# Fitting a nanobody to a SnoaL-like protein

A tryptophan sat on one of the target's beta strands, its broad indole ring sharing the site with small hydrophobic side chains and a scattering of charges. The target was a SnoaL-like domain-containing protein, and the binder was a 119-residue nanobody. Every structure and binding change described here came from computation, and none was observed in an experiment.

Target sequence: MPATMDATALKALLQHTYFDNVDGARAEDAVKAFTPDVHWQHTQVWAHDGHDARHTDSLHGQDALHDFLAERVKQMQVIRITHHVDEVVTDGDRGAFRARVVGPDGSSKGFVGWVELRDGLLQRYIVMPEHPGA

Starting nanobody: QVQLQESGGGLVQAGGSLRLSCAASGIISDYRLMAWYRQTPGKQRERIAIILRSGGAMYVDSVKGRFTISRDDAKNTMYLQMNSLIPEDTAVYYCNLFMISERGYEDFWGRGTQVTVSS

Structure prediction before any mutation:
């Protein structure tokens, strides 16, 4: 019988192990939320020309993710944004979450992510923008 | 290639209810997320509800408690029950199907259905 992930535990993994460490520029700790073989994907949609031009950052493995996050957190330190998980739902070893990126002026943009878990860690992580397309 | 078609929109007085449907063409055995979005003129399209295959659902605060997303996988159809409608709910409503693949994700959109809530 596959183990069911507690939504409270998944929210803590996302918020405390991952996002709080991303926000604190601790990429080496942030990657501990993930399995060694993680599939990490981020797809954005910027629809202003009538085409779905989808840029995907697609990373495989903790080392690739660490190097990507280490560079990204340098940019985030300049901008001073934080990530806040608002809600999580689970379906066995899979789940979805709703979260916000909050800027220093208090403005925020929401996003949704999909996750798959193995051994209590994120094995697949995909983030979608809240406002895709036009 | 999946095609989605929304139906059930229309004009309704404030306080009223509507039920939107989203029929998908073809059989998609592994829908990961289905969603409803809405867009008012001059604003970006916003996600208002999502549902997992298990039935787990999440809503934005502005519709929580008033709208209910559901799915009927045997009919390949998703629904949005909209209760206690207010004029601010006036928008074009789009259904969205989010599929996860080894390449990332693909999404599919309907053409939208207009909901107009009069005061």
């Amino acid at each position: 019988m596959p183990a069911t992930m507690d939504a409270t535990a998944l929210k803590a993994l996302l918020q405390h192990t991952y996002f709080d460490n991303v926000d604190g520029a601790r990429a080496e700790d942030a990657v501990k939320a993930f399995t060694p073989d993680v599939h990490w994907q981020h797809t954005q949609v910027w629809a202003h020309d009538g085409h779905d031009a989808r840029h995907t950052d697609s990373l495989h493995g903790q080392d690739a993710l660490h190097d990507f996050l280490a560079e990204r957190v340098k940019q985030m330190q300049v901008i001073r944004i934080t990530h806040h998980v608002d809600e999580v739902v689970t379906d066995g070893d899979r789940g979805a979450f709703r979260a916000r990126v909050v800027g220093p002026d208090g403005s925020s943009k929401g996003f949704v992510g999909w996750v798959e878990l193995r051994d209590g860690l994120l094995q697949r992580y995909i983030v979608m923008p809240e406002h895709p397309g036009a | 290639q999946v095609q989605l078609q929304e139906s059930g929109g229309g004009l309704v007085q404030a306080g009223g209810s509507l039920r939107l449907s989203c029929a998908a063409s073809g059989i998609i055995s592994d829908y990961r997320l289905m969603a409803w979005y809405r867009q008012t003129p001059g604003k970006q399209r916003e996600r208002i509800a999502i549902i997992l295959r298990s039935g787990g659902a999440m809503y934005v605060d502005s519709v929580k408690g008033r709208f209910t997303i559901s799915r009927d996988d045997a009919k390949n159809t998703m629904y949005l029950q909209m209760n206690s409608l207010i004029p601010e709910d006036t928008a074009v409503y789009y259904c969205n199907l989010f599929m996860i693949s080894e390449r990332g994700y693909e999404d599919f959109w309907g053409r939208g259905t207009q909901v107009t809530v009069s005061s």

Residues are numbered sequentially along each chain, not by an antibody scheme. A script chose the substitutions, and each variant was built on and compared with the working design, the best one up to that point.

At the outset, the binder's three variable loops, CDR1 to CDR3, all reached the target. CDR1 and parts of CDR2 and CDR3 gathered around that tryptophan, the target's Trp114. CDR2 also lay along the target strand bearing Val89 and Asp91, while CDR3 met the target's Ile126 and Met128.

## 1. Ala57Gly

With the starting design as the baseline, Ala57Gly sharply lowered predicted affinity. The binder's Ala57, in CDR2, had only grazed the target's Glu87 and Val89, yet with glycine there the variant had no reliable placement. So faint a contact hardly explains the loss. Glycine frees the backbone, which may have loosened the loop.

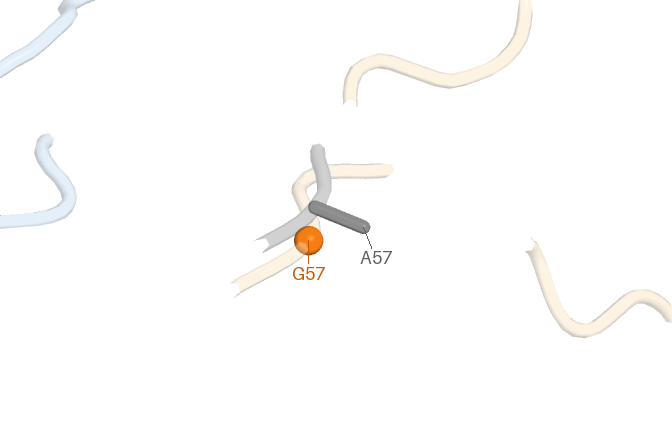
Ala57Gly, with no target residue near enough to draw; close-ups show old side chains in gray, new ones in orange and target residues in blue. Each close-up shows one of several predicted models, with close polar atoms joined by dashes; the description keeps to bonds found in a majority of the models.

## 2. Phe98Asn

The Phe98Asn variant, set against the working design, was predicted to be a much weaker binder. The binder's Phe98, in CDR3, had rested on the target's Met128, and the asparagine version could not be docked with confidence. A polar amide was probably a poor partner for the greasy methionine.

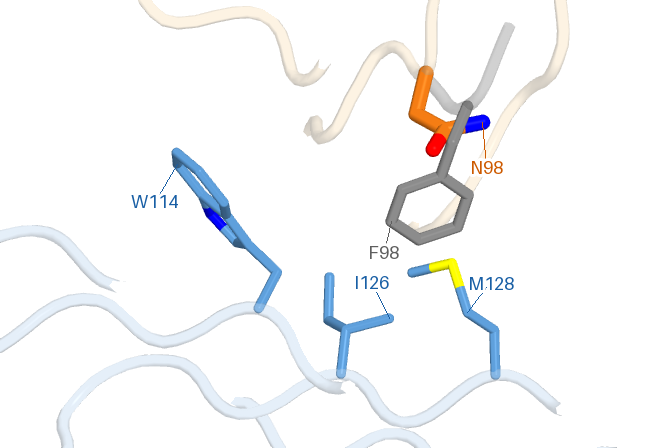
Phe98Asn with the target's Trp114, Ile126 and Met128.

## 3. Phe98Tyr + Met99Thr

Phe98Tyr + Met99Thr: a worse binder, by prediction. Tyrosine added a hydroxyl to the ring that had met the target's Met128, while the binder's Met99 had no steady target contact to lose. The resulting pose was uncertain. Polarity at position 98 may again have been the trouble, but the threonine could also have disturbed CDR3.

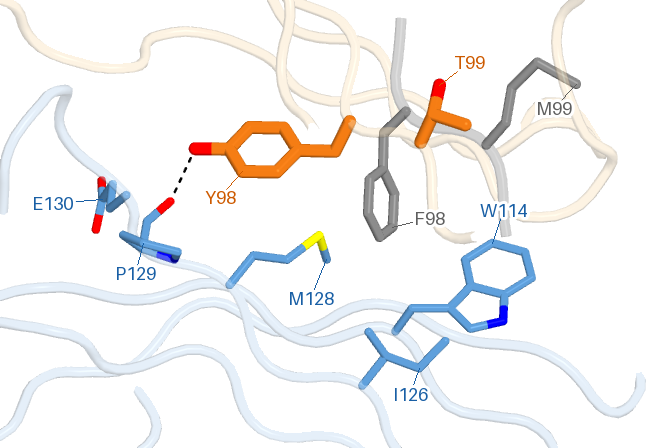
Phe98Tyr + Met99Thr with the target's Trp114, Ile126, Met128, Pro129 and Glu130.

## 4. Met58Tyr

When Met58Tyr was introduced, modelled binding weakened greatly. The binder's Met58, in CDR2, had spread across the target's Glu87, Val88 and Val89 and the neighboring Ala96, Phe97 and Arg98. With tyrosine, no dependable complex emerged. Methionine can bend to follow a surface, and a wide, rigid ring probably could not fit the same space.

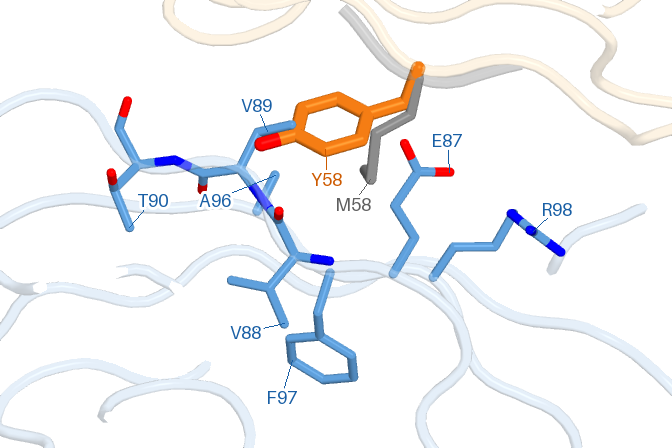
Met58Tyr laid onto the earlier design's pose, with target residues including Glu87, Val89, Ala96 and Arg98.

## 5. Arg32Asn + Arg103Gly

What Arg32Asn + Arg103Gly produced was tighter predicted binding. The binder's Arg32, in CDR1, had leaned on the target's Trp114 while holding its positive charge close to the target's Arg94. Asparagine kept the tryptophan contact without the like charge. In CDR3, position 103 only brushed the target's Gln41 before and after.

Relief of repulsion is the likeliest explanation, although neither substitution was tested alone. Both were carried into the new working design.

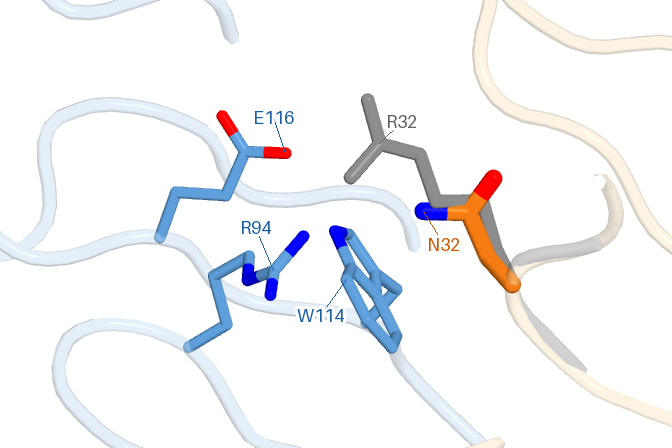
Arg32Asn with the target's Arg94, Trp114 and Glu116.

## 6. Tyr59Phe + Asp107Leu

Relative to the working design, Tyr59Phe + Asp107Leu kept predicted affinity near baseline. Either ring at CDR2 position 59 merely skimmed the target's Glu87 and Arg98. In CDR3, Asp107 had by now only a faint contact with the target's Arg54, and leucine settled against the target's Met128 instead. The binder's Leu52 also picked up the target's Thr90, and its Phe98 reached Trp114. The extra packing brought no clear gain, and neither substitution was kept.

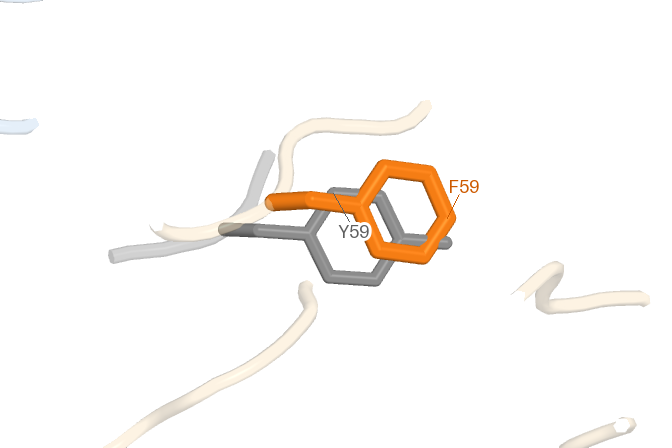
Tyr59Phe, with no target residue within drawing range.

## 7. Met58Val

The Met58Val variant was, in the model, a far weaker binder than the working design. Methionine had covered the target's Glu87, Val89 and Ala96 to Arg98, whereas valine left the binder without a convincing pose. Valine is hydrophobic but short and branched. Taken with the tyrosine result, this suggested that the site needed reach and flexibility as well as a nonpolar surface.

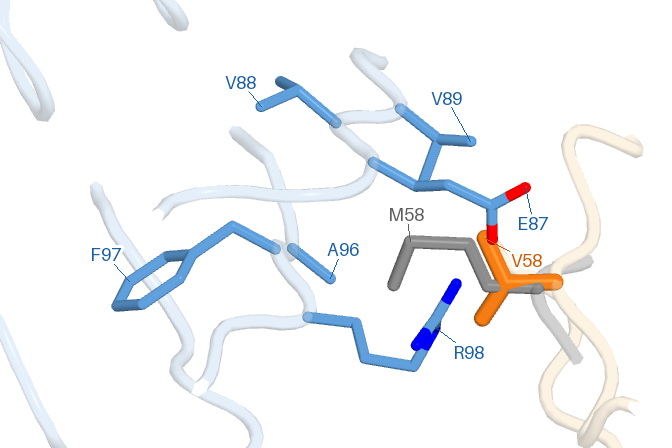
Met58Val with the target's Glu87 to Val89 and Ala96 to Arg98.

## 8. Leu52Asp + Met58Glu + Gly103Leu + Asp107Asn

Leu52Asp + Met58Glu + Gly103Leu + Asp107Asn: a much worse binder in the prediction, with no trustworthy placement. The binder's Leu52 had bridged the target's Val89 and Trp114, and Met58 had covered the adjoining patch. Positions 103 and 107 had only glancing contacts, with the target's Gln41 and Arg54 respectively. Putting two carboxylates on largely nonpolar surface, near the target's acidic Glu87 and Asp91, was plausibly the main cost, but no single substitution could be blamed.

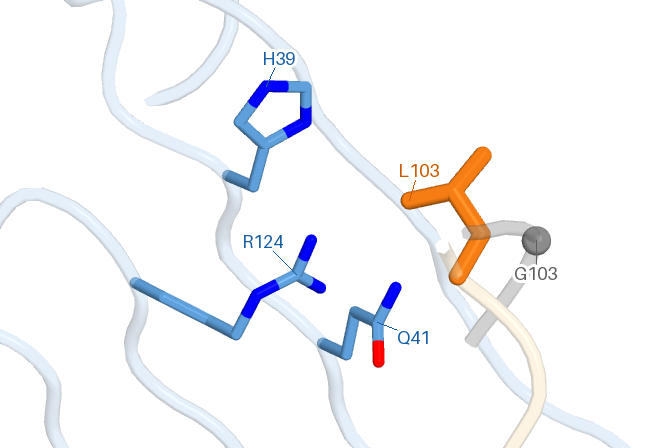
Gly103Leu laid onto the earlier design's pose, with the target's His39, Gln41 and Arg124.

## 9. Tyr59Thr

When Tyr59Thr went into the binder, predicted binding stayed about the same. Threonine, like tyrosine, only grazed the target's Glu87 and Arg98. Elsewhere, the backbone of the binder's Arg45 lost a hydrogen bond to the target's His131. Position 59 evidently did not need a ring, and the working design went unchanged.

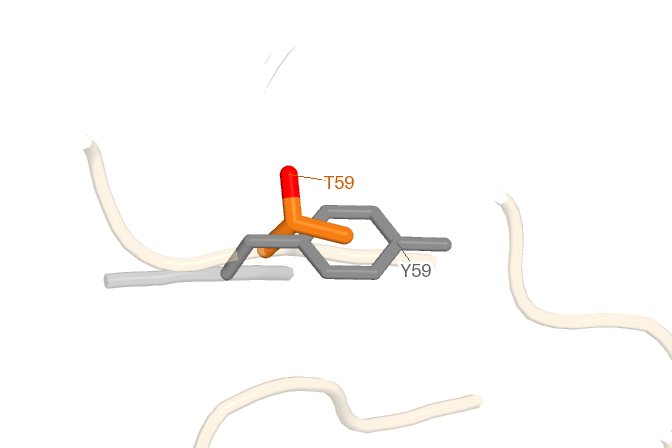
Tyr59Thr, with no target residue close enough to appear.

## 10. Leu33Asn

What Leu33Asn produced was far weaker computed binding. The binder's Leu33, in CDR1, had pressed against the target's Trp114, and with asparagine the complex became uncertain. The amide is close to leucine in size, but it probably could not supply the same hydrophobic contact with the indole.

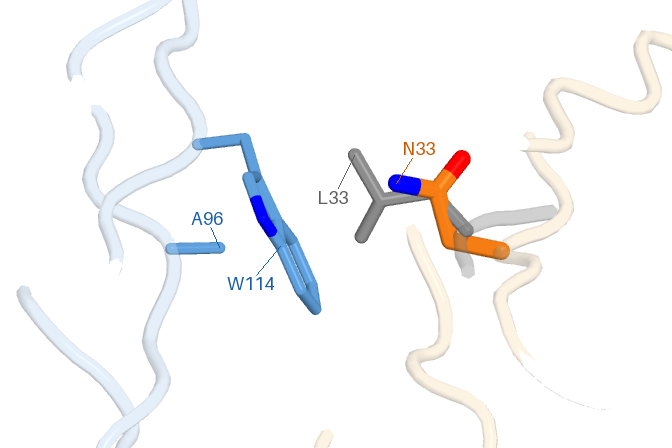
Leu33Asn laid onto the earlier design's pose, with the target's Ala96 and Trp114.

## 11. Leu33Ile + Tyr105Ala

With the working design as the baseline, Leu33Ile + Tyr105Ala greatly lowered predicted affinity, and no clear pose was found. Isoleucine moved the branch point of the side chain facing the target's Trp114. Alanine removed a CDR3 ring that had lain against the target's Thr43, Ile126 and Met128 and hydrogen-bonded to the target's Arg54. Losing the ring looks like the larger disruption, though the isoleucine may have contributed.

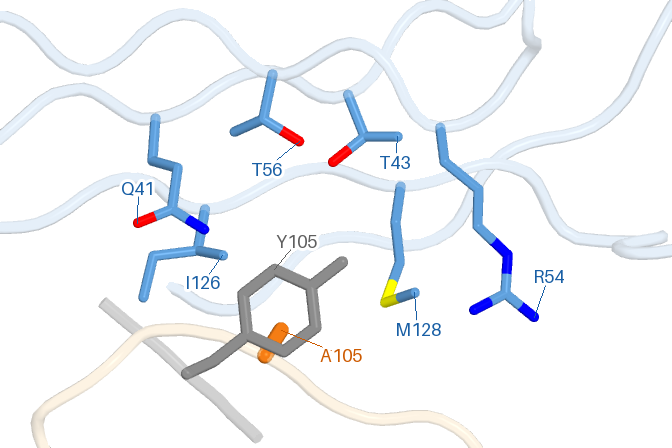
Tyr105Ala with target residues including Thr43, Arg54, Ile126 and Met128.

## 12. Ser101Trp + Tyr105Arg

The Ser101Trp + Tyr105Arg variant was modelled as a weaker binder than the working design. The binder's Ser101, in CDR3, had lightly touched the target's Arg124, and tryptophan found no steady partner. Arg105 still lay on the target's Ile126 and made hydrogen bonds to its Thr43 and Thr56, but gave up tyrosine's contacts with Met128 and Arg54. The new bonds may not have repaid the lost ring, although the bulky tryptophan could share the blame.

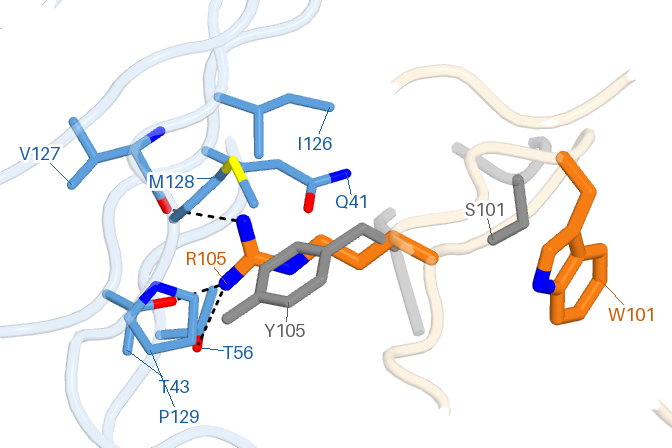
Tyr105Arg and Ser101Trp with target residues including Thr43, Thr56, Ile126 and Met128.

## 13. Asn32Arg + Met58Tyr

Asn32Arg + Met58Tyr: a far worse predicted binder. This variant restored the arginine beside the target's Trp114, where it had earlier approached Arg94, and again replaced the methionine lying over the target's Val89 and Ala96. It could not be placed reliably. Met58Tyr had done much the same with Arg32 present before, so this said little new about position 32.

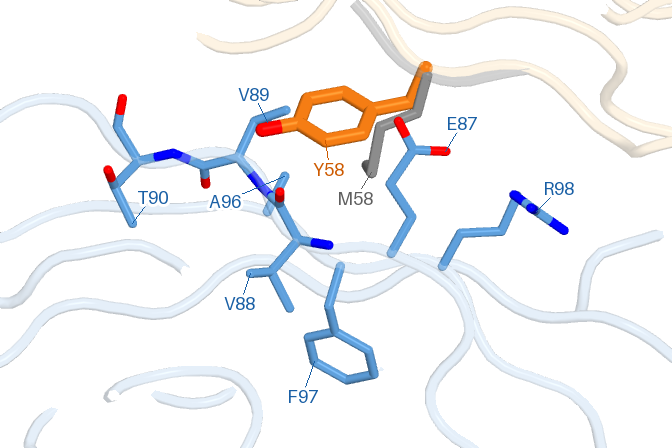
Met58Tyr laid onto the earlier design's pose, with the target's Glu87 to Thr90 and Ala96 to Arg98.

## 14. Phe98Met

When Phe98Met was introduced, predicted binding improved. Phenylalanine had sat firmly against the target's Met128, while methionine barely reached it, so the contacts do not explain the gain. One reading that also fits the asparagine and tyrosine variants is that this position preferred a nonpolar side chain, with a slimmer one letting its neighbors settle better. This variant became the working design.

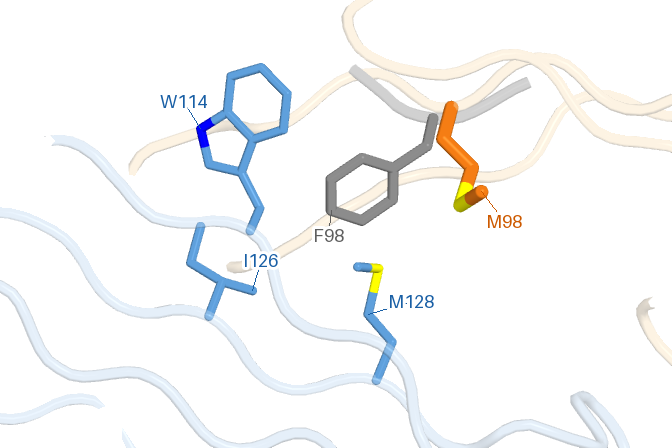
Phe98Met with the target's Trp114, Ile126 and Met128.

## 15. Leu52Ser + Met58Tyr + Ile100Tyr + Gly103Tyr

What Leu52Ser + Met58Tyr + Ile100Tyr + Gly103Tyr produced was much weaker predicted binding, without a credible pose. The binder's Leu52 had contacted the target's Val89 and Gly95, Met58 had covered its usual patch, and Ile100 in CDR3 had spanned the target's Trp114 and Ile126. Gly103 had only skirted the target's Gln41 and Thr56. Since Met58Tyr had been so damaging alone, the other substitutions could not be judged.

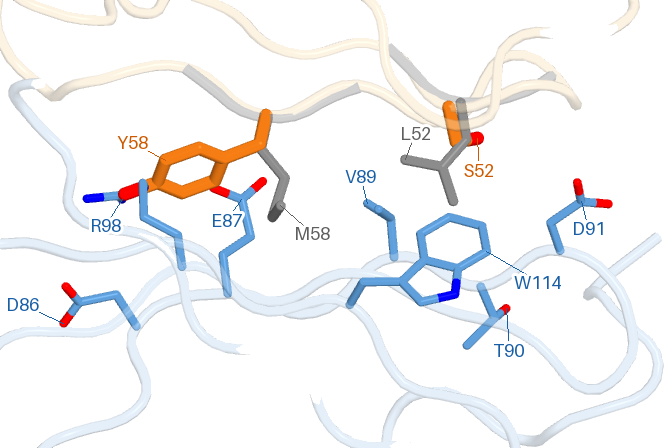
Met58Tyr and Leu52Ser laid onto the earlier design's pose, with target residues including Glu87, Val89, Asp91 and Trp114.

## 16. Arg53Ser

Against the working design, Arg53Ser left computed affinity at about baseline. The binder's Arg53, in CDR2, had been near the target's like-charged Arg94, and serine exchanged that for a light touch on the target's Asp91. Removing an apparent repulsion was not enough here, perhaps because the nearby aspartate had offset it. The substitution was not kept.

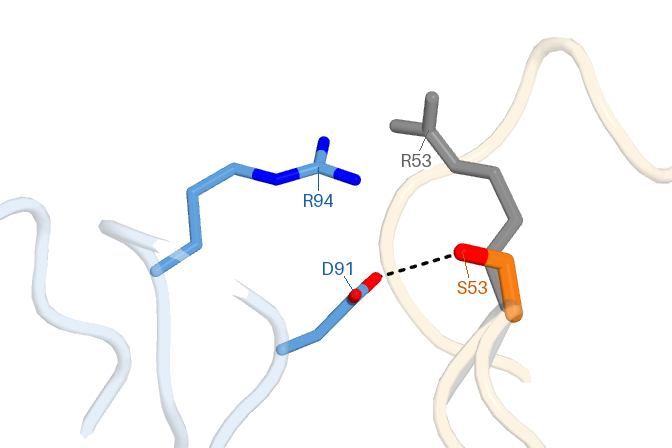
Arg53Ser with the target's Asp91 and Arg94.

## 17. Arg53Lys + Ser54Arg + Tyr59Glu + Met98Val

The Arg53Lys + Ser54Arg + Tyr59Glu + Met98Val variant, set against the working design, was predicted to be a stronger binder. The binder's Lys53 no longer crowded the target's Arg94, and its backbone hydrogen-bonded to the target's Asp91. The binder's Ser54 had simply rested on that aspartate. Arginine kept the contact, bonded to Asp91 through its own backbone, and also bonded to the aspartate's backbone.

Glu59 lost tyrosine's backbone hydrogen bond to the target's Arg98 and made no steady contact. Val98, like methionine, only brushed the target's Met128. In the framework, the binder's Tyr37 moved from the target's Pro132 to Glu130, gaining a hydrogen bond, and Arg45 packed against His131. The binder's Arg47 lost its bond to the target's Pro129, and Met58 let go of Val88.

The bonds around Asp91 offer the most natural explanation, but the gain belonged to the whole set, which was carried forward.

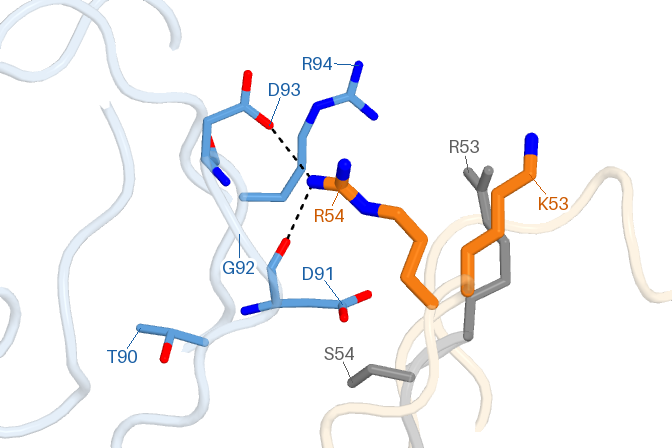
Ser54Arg and Arg53Lys with the target's Thr90 to Arg94.

## 18. Arg54Phe

Arg54Phe: a much worse binder, as modelled. Phenylalanine at binder position 54 lay against the target's Asp91 and Arg94 but made none of arginine's hydrogen bonds, and the pose shifted. The binder's Met58 regained the target's Ala96 and Phe97, and Arg47 regained its bond to Pro129. Meanwhile the binder's Tyr37, Arg45 and Ile50 lost their packing on the target's Glu130, His131 and Val89, respectively. This charged spot seemed to suit a polar residue, whether serine or arginine, better than a hydrophobic ring.

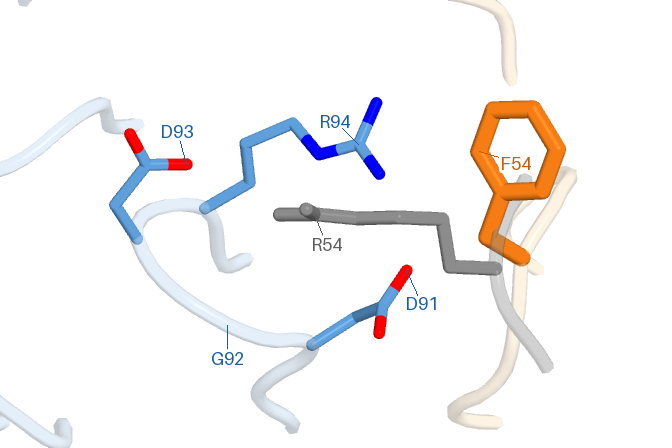
Arg54Phe with the target's Asp91, Gly92, Asp93 and Arg94.

## The resulting design

Variant 17 was the best overall, with a confidently modelled interface and far better predicted binding than the start. Its net substitutions were Arg32Asn + Arg53Lys + Ser54Arg + Tyr59Glu + Met98Val + Arg103Gly, with position 98 having begun as phenylalanine.

Final nanobody: QVQLQESGGGLVQAGGSLRLSCAASGIISDYNLMAWYRQTPGKQRERIAIILKRGGAMEVDSVKGRFTISRDDAKNTMYLQMNSLIPEDTAVYYCNLVMISEGGYEDFWGRGTQVTVSS

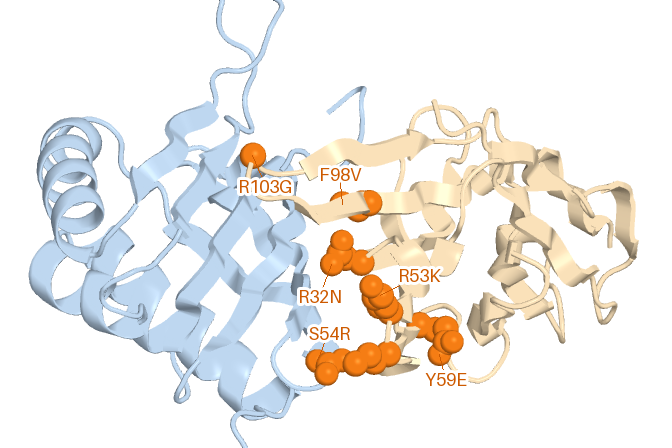
The final complex, with the target in pale blue, the binder in pale orange and side chains that differ from the start as orange spheres.

## What this target wants

The predictions favored nonpolar cover for the target's Val89, Trp114, Ile126 and Met128. The binder's Met58 was the clearest requirement, with its long, flexible side chain over Glu87 and Val89. Leu52, Ile100 and Tyr105 supplied further packing, though none was varied alone. Leu33 and Ala57 were worth preserving despite making no notable contact in the final model. Position 98 did best with a modest nonpolar side chain, while position 59 appeared tolerant.

Around that core, the predictions favored hydrogen bonds. The binder's Lys53, Arg54 and Gly56 held the target's Asp91, largely through their backbones, and framework residues Tyr37, Gln44 and Arg45 bonded to the target's Glu130 and His131. The best design also had a neutral residue at binder position 32, beside Trp114 and near the target's Arg94.

The substitutions to avoid, by these predictions, were a ring or a short branched side chain at binder position 58, asparagine at 33 or 98, glycine at 57 and phenylalanine at 54.